The target is a DUF4296 domain-containing protein from Lewinellaceae.

Target sequence: MRARLATVSMTLLLLGCAEMNPGPPPVDTARFGRVIGDLQLAEALVAEVPVLVRDSMQAVYYDSVLADHGFTRREFDSIMWIIRQEPAWIDSVYTRAGEIVSREMIER

Starting minibinder sequence: SLSAEELEAIKEEVKDVFESNDDQEEILRESYRIFKDNDVPAEDAKEILREVLREVGPEAQELVDFLDLLVELASNPRMRRIIDLMFP

The two are predicted to dock like this:
């Protein structure tokens, strides 16, 4: 009885967690997806930079992209930490980012 | 569109940047700005860069190759904005 009840309870908890809708994220995932997409594009560009300039550009691209979207680094990192706690939220954000990166590659 | 005289003036300005600076980041920033401020089409900018490389010498190869990539990417508006953020 107790072993079966514990097994059923563990299974129900796992199914409940996997099937539960976590509610809406605390942030606009489309907006965050655009920021992450731009960060990924900027990072790809930095990878092509001449070695002597690369460290300088590596140091600034993150904050420059964030500021263009109206974020400080601290604000963005705090929100990303929250989003990373919920798989559905992180998936939504990175799906949008992937759409942006793919679109820019096609148009190029 | 740019005339042959305008393109030659732009080439001389970019060449002057390469010859008057020893900081690679400054050369990249100023050269990109010259192309941006004059709305130089990517194909014209690439030809100018080829001429600058010929006249300045092989030590400019790495910078010219990166500028060539930048002017190609800058034809895309989103990439242009990202480049502008990297070279304020």
């Amino acid at each position: 009885m107790r072993a079966r009840l514990a097994t059923v309870s563990m299974t129900l908890l796992l199914l409940g967690c996997a099937e539960m809708n976590p509610g809406p994220p605390p942030v606009d995932t489309a907006r965050f997806g655009r920021v992450i997409g731009d960060l990924q594009l900027a990072e790809a560009l930095v990878a092509e930079v001449p070695v002597l300039v690369r460290d300088s550009m590596q140091a600034v691209y993150y904050d420059s992209v964030l500021a263009d979207h109206g974020f400080t680094r601290r604000e963005f990192d705090s929100i990303m930490w929250i989003i990373r706690q919920e798989p559905a939220w992180i998936d939504s954000v990175y799906t949008r980012a992937g759409e942006i990166v793919s679109r820019e590659m096609i148009e190029r | 569109s740019l005339s042959a005289e305008e393109l030659e003036a732009i080439k001389e300005e970019v060449k002057d940047v390469f010859e008057s600076n020893d900081d690679q980041e400054e050369i990249l920033r100023e050269s990109y700005r010259i192309f941006k401020d004059n709305d130089v089409p990517a194909e014209d900018a690439k030809e100018i860069l080829r001429e600058v490389l010929r006249e300045v010498g092989p030590e400019a190869q790495e910078l010219v190759d990166f500028l060539d990539l930048l002017v190609e990417l800058a034809s895309n508006p989103r990439m242009r904005r990202i480049i502008d953020l990297m070279f304020p």

All structures and binding effects described here are computed rather than measured.

## Step 1: E25N

E25N replaces the binder's Glu25, in helix 2, which touches target Val53 and hydrogen-bonds to Ser56. The variant is predicted to keep its affinity. Asn25 retains only the Val53 contact, suggesting that the hydrogen bond contributes little. The starting design stays in place.

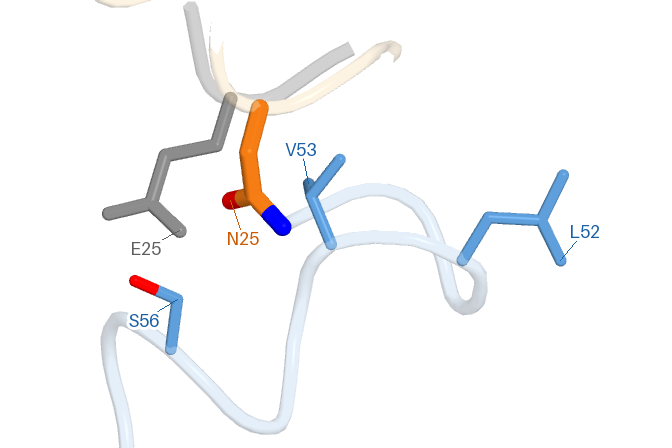
E25N, with the old side chain in gray, the new one in orange, and target Leu52, Val53 and Ser56 in blue. In every panel, a dashed line is a polar contact in that particular model; the description keeps to bonds found in a majority of the models.

## Step 2: E30K

E30K reverses the charge of binder Glu30, a helix 2 residue without lasting target contact. The modelled complex shows improved binding. Lys30 has no steady partner either, so contacts do not explain the gain. The substitution is carried forward.

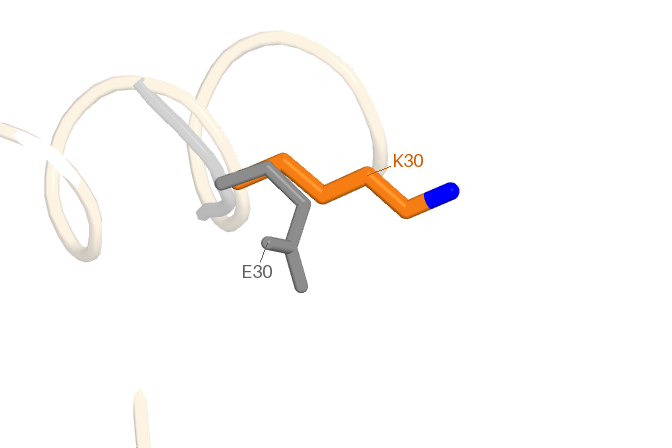
E30K, with no target residue near enough to be drawn.

## Step 3: E62W

E62W enlarges binder Glu62, in helix 4, which rests on target Pro50. The substitution is predicted to be strongly affinity-lowering. Trp62 adds target Leu52, but binder Phe66 loses target Leu45 and Glu48, and binder Leu69 also leaves Glu48. The bulky indole probably disturbs how the helix sits, and Glu62 stays.

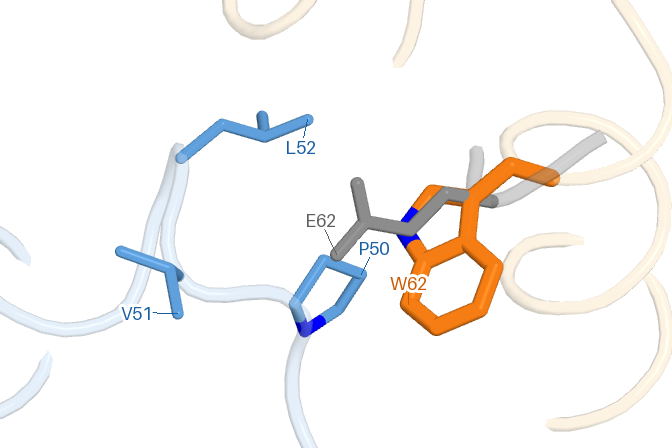
E62W beside target Pro50, Val51 and Leu52.

## Step 4: R78T

R78T shortens binder Arg78, in helix 5, which forms salt bridges with target Asp38 and Glu104 and lies against Leu41 and Ile100. The variant is predicted to lose much of its affinity. Thr78 touches only Glu104 and appears too short to span this site. The substitution is dropped.

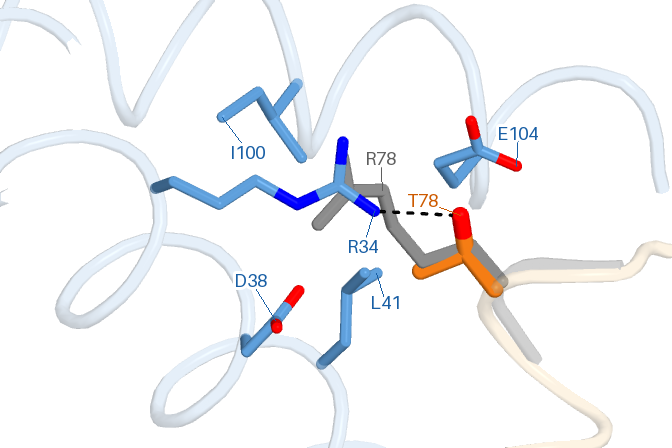
R78T among target Arg34, Asp38, Leu41, Ile100 and Glu104.

## Step 5: R81Y, I82V and L85Y

R81Y, I82V and L85Y all alter binder helix 5. Arg81 pairs with target Asp68, Ile82 meets target Asp38, Leu41 and Ala42, and Leu85 meets target Val65 and Asp68. Following these substitutions, the complex shows severely impaired predicted binding. The binder can no longer be placed reliably, so the cause cannot be traced to any one change. None is kept.

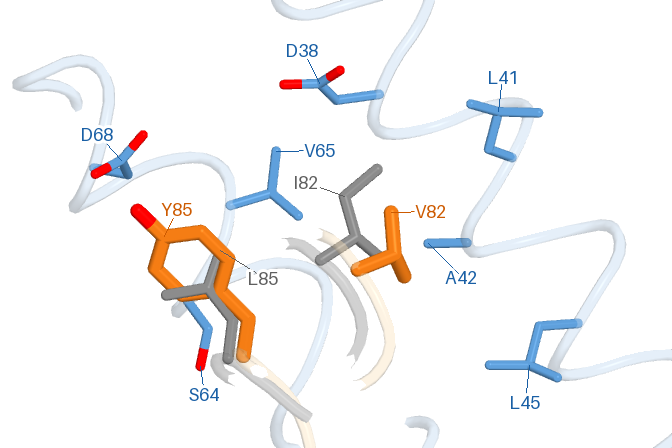
L85Y and I82V with target Asp38, Leu41, Ala42, Val65 and Asp68.

## Step 6: N76D

N76D puts a charge on binder Asn76, a loop residue that hydrogen-bonds to target Glu104 and touches Arg108. It is computed to be affinity-preserving. Asp76 forms a salt bridge with Arg108 but sits near target Glu104 and Glu107, so attraction and repulsion may cancel. Asn76 is retained.

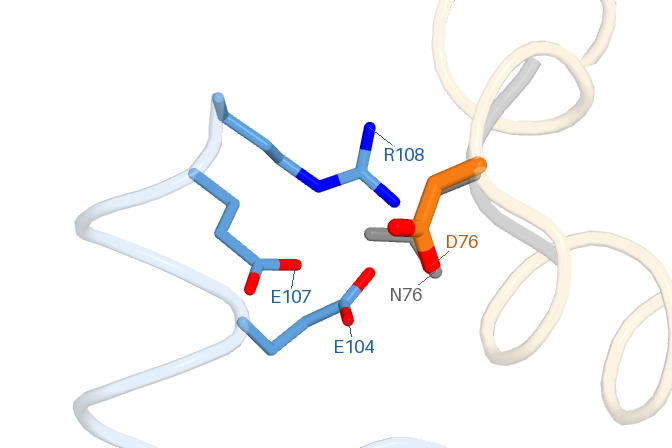
N76D near target Glu104, Glu107 and Arg108.

## Step 7: R81W

R81W exchanges binder Arg81, the salt-bridge partner of target Asp68, for an aromatic residue. The variant suffers a large predicted loss of affinity and is set aside. No dependable bound arrangement emerges. The missing charge, the bulk of the ring, or both may be responsible.

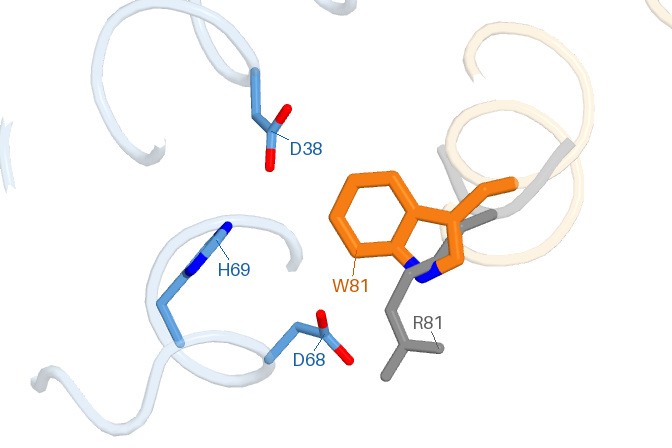
R81W with target Asp38, Asp68 and His69.

## Step 8: M86L

M86L replaces binder Met86, in helix 5, which lies against target Met57 and Tyr61. Following M86L, the complex shows improved predicted binding. Leu86 touches target Leu45 and Tyr61, while binder Met79 gains target Met105. The branched, less flexible leucine may fit this hydrophobic patch more snugly. It joins Lys30 in the best design so far.

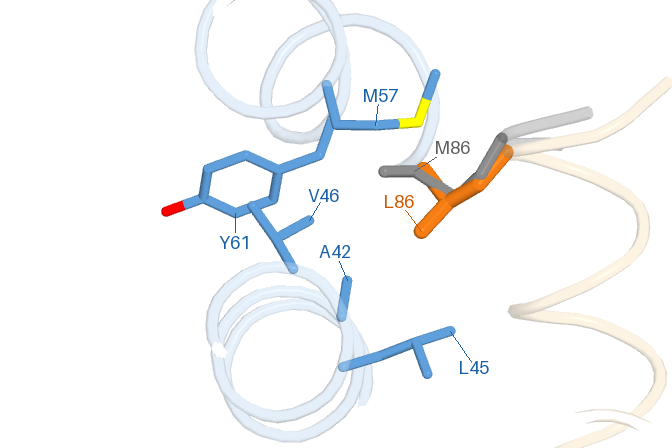
M86L among target Ala42, Leu45, Val46, Met57 and Tyr61.

## Step 9: E25M, M79F and L85N

This step combines E25M, M79F and L85N. Binder Glu25 contacts target Val53, Ser56 and Met57, binder Met79 touches target Leu41 and Met105, and binder Leu85 touches target Val65 and Asp68. The combination is predicted to be strongly affinity-lowering, and the binder's position becomes uncertain. Crowding by Phe79 or lost hydrophobic contact at position 85 is plausible, but neither is tested alone. All three are discarded.

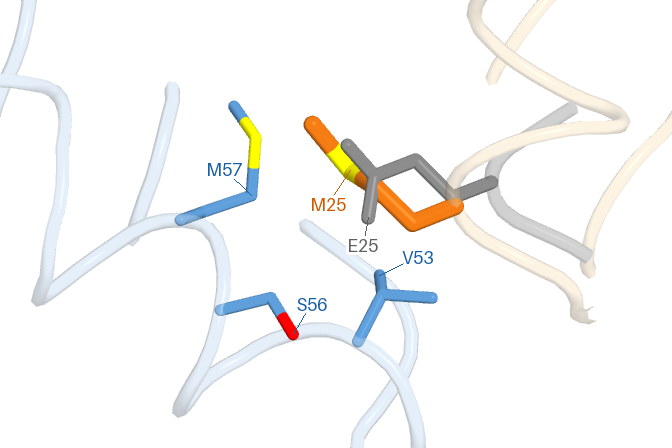
E25M beside target Val53, Ser56 and Met57.

## Step 10: F66K

F66K replaces binder Phe66, in helix 4, whose ring lies against target Leu45, Glu48, Val49 and Pro50. Predicted affinity falls sharply. Lys66 only grazes target Val51, and the binder shifts. Helix 5 gains some contacts, but binder Gln24 and Glu25 part from target Leu52, Val53 and Ser56. A flexible, charged chain seems unable to anchor this largely nonpolar site, and Phe66 stays.

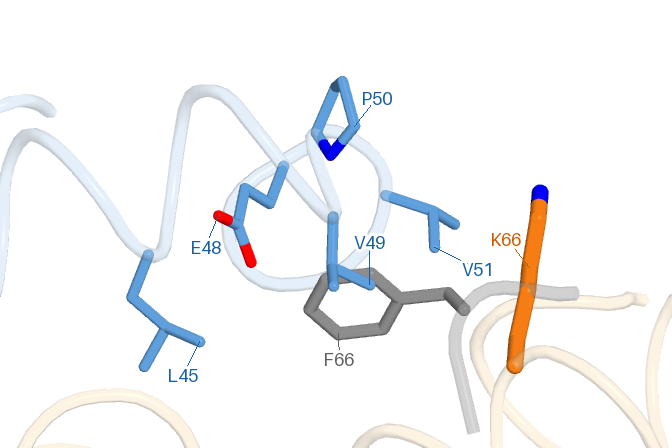
F66K with target Leu45, Glu48, Val49, Pro50 and Val51.

## Step 11: E25Y

E25Y introduces a ring at binder Glu25, which touches target Val53 and Met57 and hydrogen-bonds to Ser56. The modelled complex shows essentially unchanged binding. Tyr25 keeps both nonpolar contacts without the hydrogen bond, again suggesting a tolerant position. The substitution is not adopted at this step.

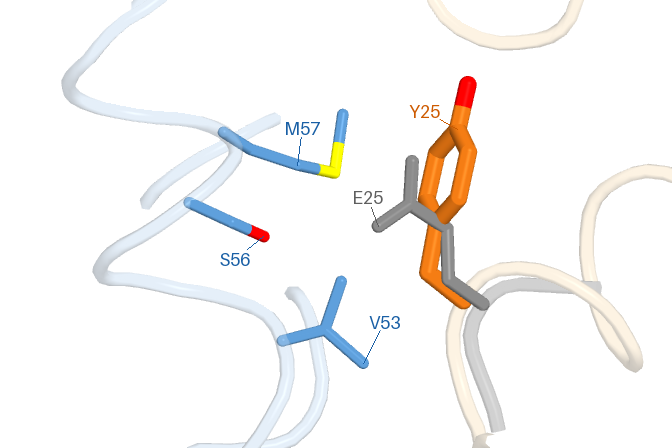
E25Y beside target Val53, Ser56 and Met57.

## Step 12: E25Y, R78Y and L85I

E25Y is now combined with R78Y and L85I. Binder Glu25 has the contacts just described, and binder Leu85 meets target Val65 and Asp68. Binder Arg78 bridges target Asp38 and Glu104 and touches Leu41 and the like-charged Arg34. The variant is predicted to be affinity-enhancing.

Tyr78 hydrogen-bonds to target Asp38 and lies against Leu41, Val101, Glu104 and Met105. Ile85 adds target Ser64, Tyr25 holds Val53 and Met57, and binder Arg81 gains a salt bridge to Asp38. Tyrosine at position 78 plausibly preserves reach while covering nonpolar surface and easing repulsion from Arg34. Since E25Y alone is neutral, the helix 5 changes are the likelier source of the gain, though their shares cannot be separated. All three are carried forward.

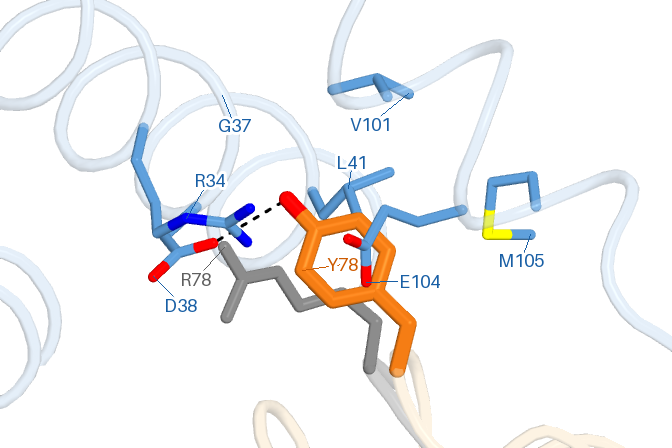
R78Y among target Arg34, Asp38, Leu41, Val101, Glu104 and Met105.

## Step 13: I82F

I82F enlarges binder Ile82, which sits against target Asp38, Leu41 and Ala42. The variant is expected to lose much of its affinity. Phe82 keeps these partners, but binder Tyr78, Met79 and Arg81 lose their links to target Val101, Leu41 and Asp38, respectively. The ring probably crowds its neighbours, and Ile82 is retained.

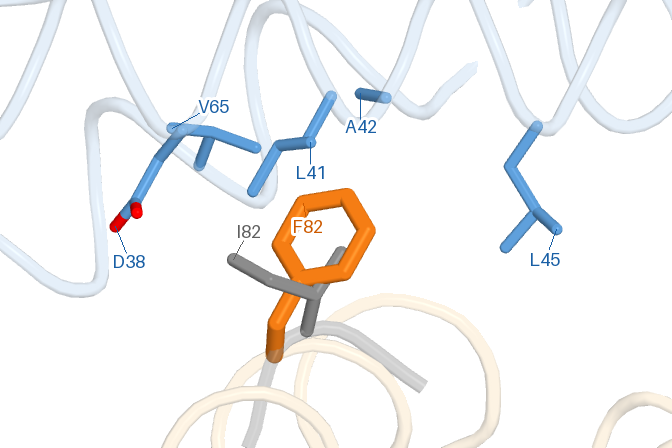
I82F with target Asp38, Leu41, Ala42, Leu45 and Val65.

## Step 14: Q24R, Y78T and I85K

Q24R, Y78T and I85K are made together. Binder Gln24, in helix 2, touches target Leu52 and Val53, binder Tyr78 spans the site between target Asp38 and Met105, and binder Ile85 meets target Ser64, Val65 and Asp68. The complex shows greatly impaired predicted binding. Arg24 keeps only Leu52, Thr78 only Glu104, and Lys85 only Asp68, now through a salt bridge. The short reach of Thr78 probably contributes, as in step 4, although the other changes may add to the loss. None is kept.

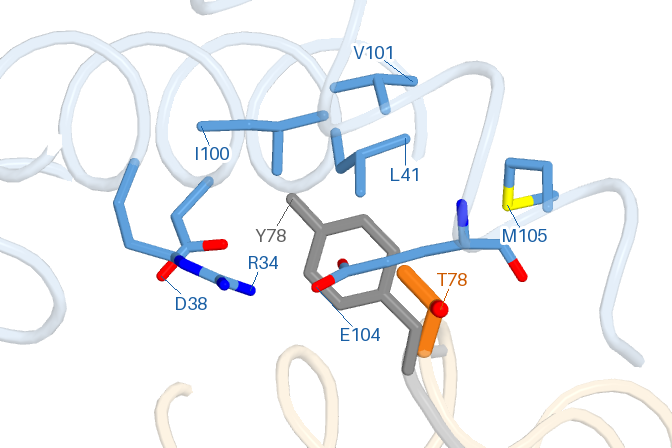
Y78T among target Asp38, Leu41, Val101, Glu104 and Met105.

## Step 15: Y25L, L28S and R81K

Y25L, L28S and R81K alter binder helices 2 and 5. Tyr25 touches target Val53 and Met57, Leu28 rests on target Pro50, and Arg81 bridges target Asp38 and Asp68, close to Arg34. The set is computed to be strongly affinity-lowering. Leu25 keeps both partners, but Ser28 has no stable contact, Lys81 pairs only with Asp38, and binder Phe66 loses target Leu45. Poorer packing around Pro50 and the missing Asp68 bridge may both matter. The set is dropped.

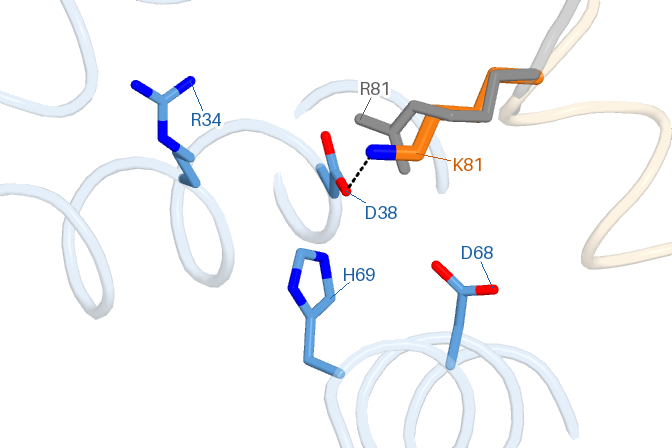
R81K with target Arg34, Asp38, Asp68 and His69.

## Step 16: Q24P

Q24P replaces binder Gln24, which touches target Leu52 and Val53. The variant is predicted to keep its affinity. Pro24 preserves both contacts, although binder Tyr25 leaves Val53, so the glutamine amide appears dispensable. The best design so far is unchanged.

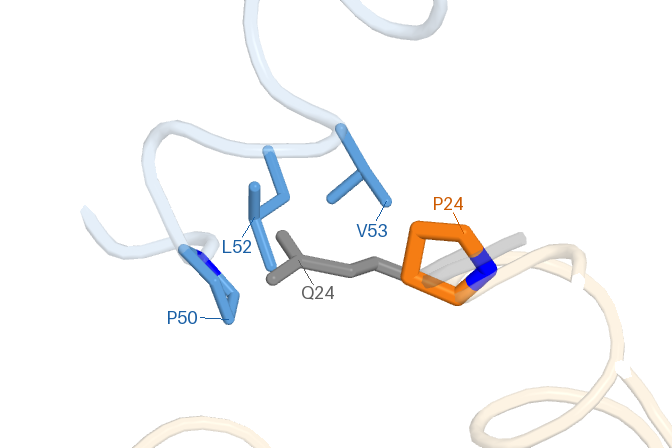
Q24P beside target Pro50, Leu52 and Val53.

## The resulting design

The best design overall carries E25Y, E30K, R78Y, L85I and M86L. It is predicted to bind far better than the starting design, with a confidently modelled interface.

Final sequence: SLSAEELEAIKEEVKDVFESNDDQYEILRKSYRIFKDNDVPAEDAKEILREVLREVGPEAQELVDFLDLLVELASNPYMRRIIDILFP

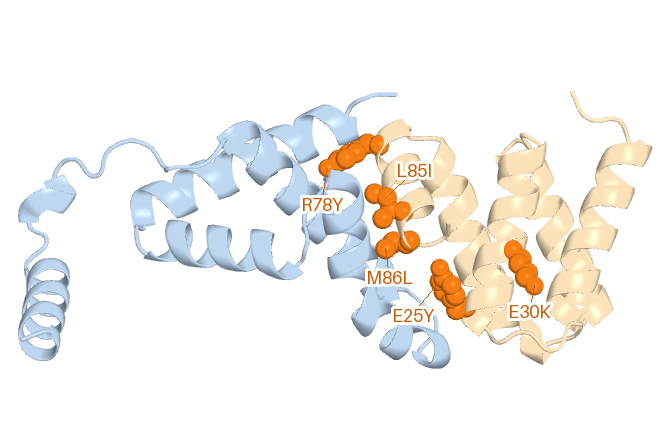
The whole final complex, with the target in pale blue, the binder in pale orange, and side chains that differ from the start as orange spheres.

## What the target asks of a binder

The predictions favor a largely hydrophobic interface carried by binder helices 4 and 5. In helix 4, they favor the aromatic Phe66 against target Leu45, Val49 and Pro50. In helix 5, they favor a far-reaching side chain at position 78, such as tyrosine, and arginine at 81 to pair with target Asp38 and Asp68. Medium-sized aliphatic residues suit the positions that follow: isoleucine at 82 against target Leu41 and Ala42, isoleucine or leucine at 85 against Val65, and leucine at 86 against Leu45 and Tyr61. Binder positions 24 and 25 are more permissive, and lysine is preferred to glutamate at 30 for reasons the contacts do not reveal.

The predictions disfavor large rings at binder positions 62, 81 and 82, a short threonine at 78, and lysine at 66. Polar residues at 28 and 85 are also suspect, though they are seen only in combinations. A larger side chain can keep or add contacts of its own while costing its neighbours theirs, so each substitution is best judged across the whole interface.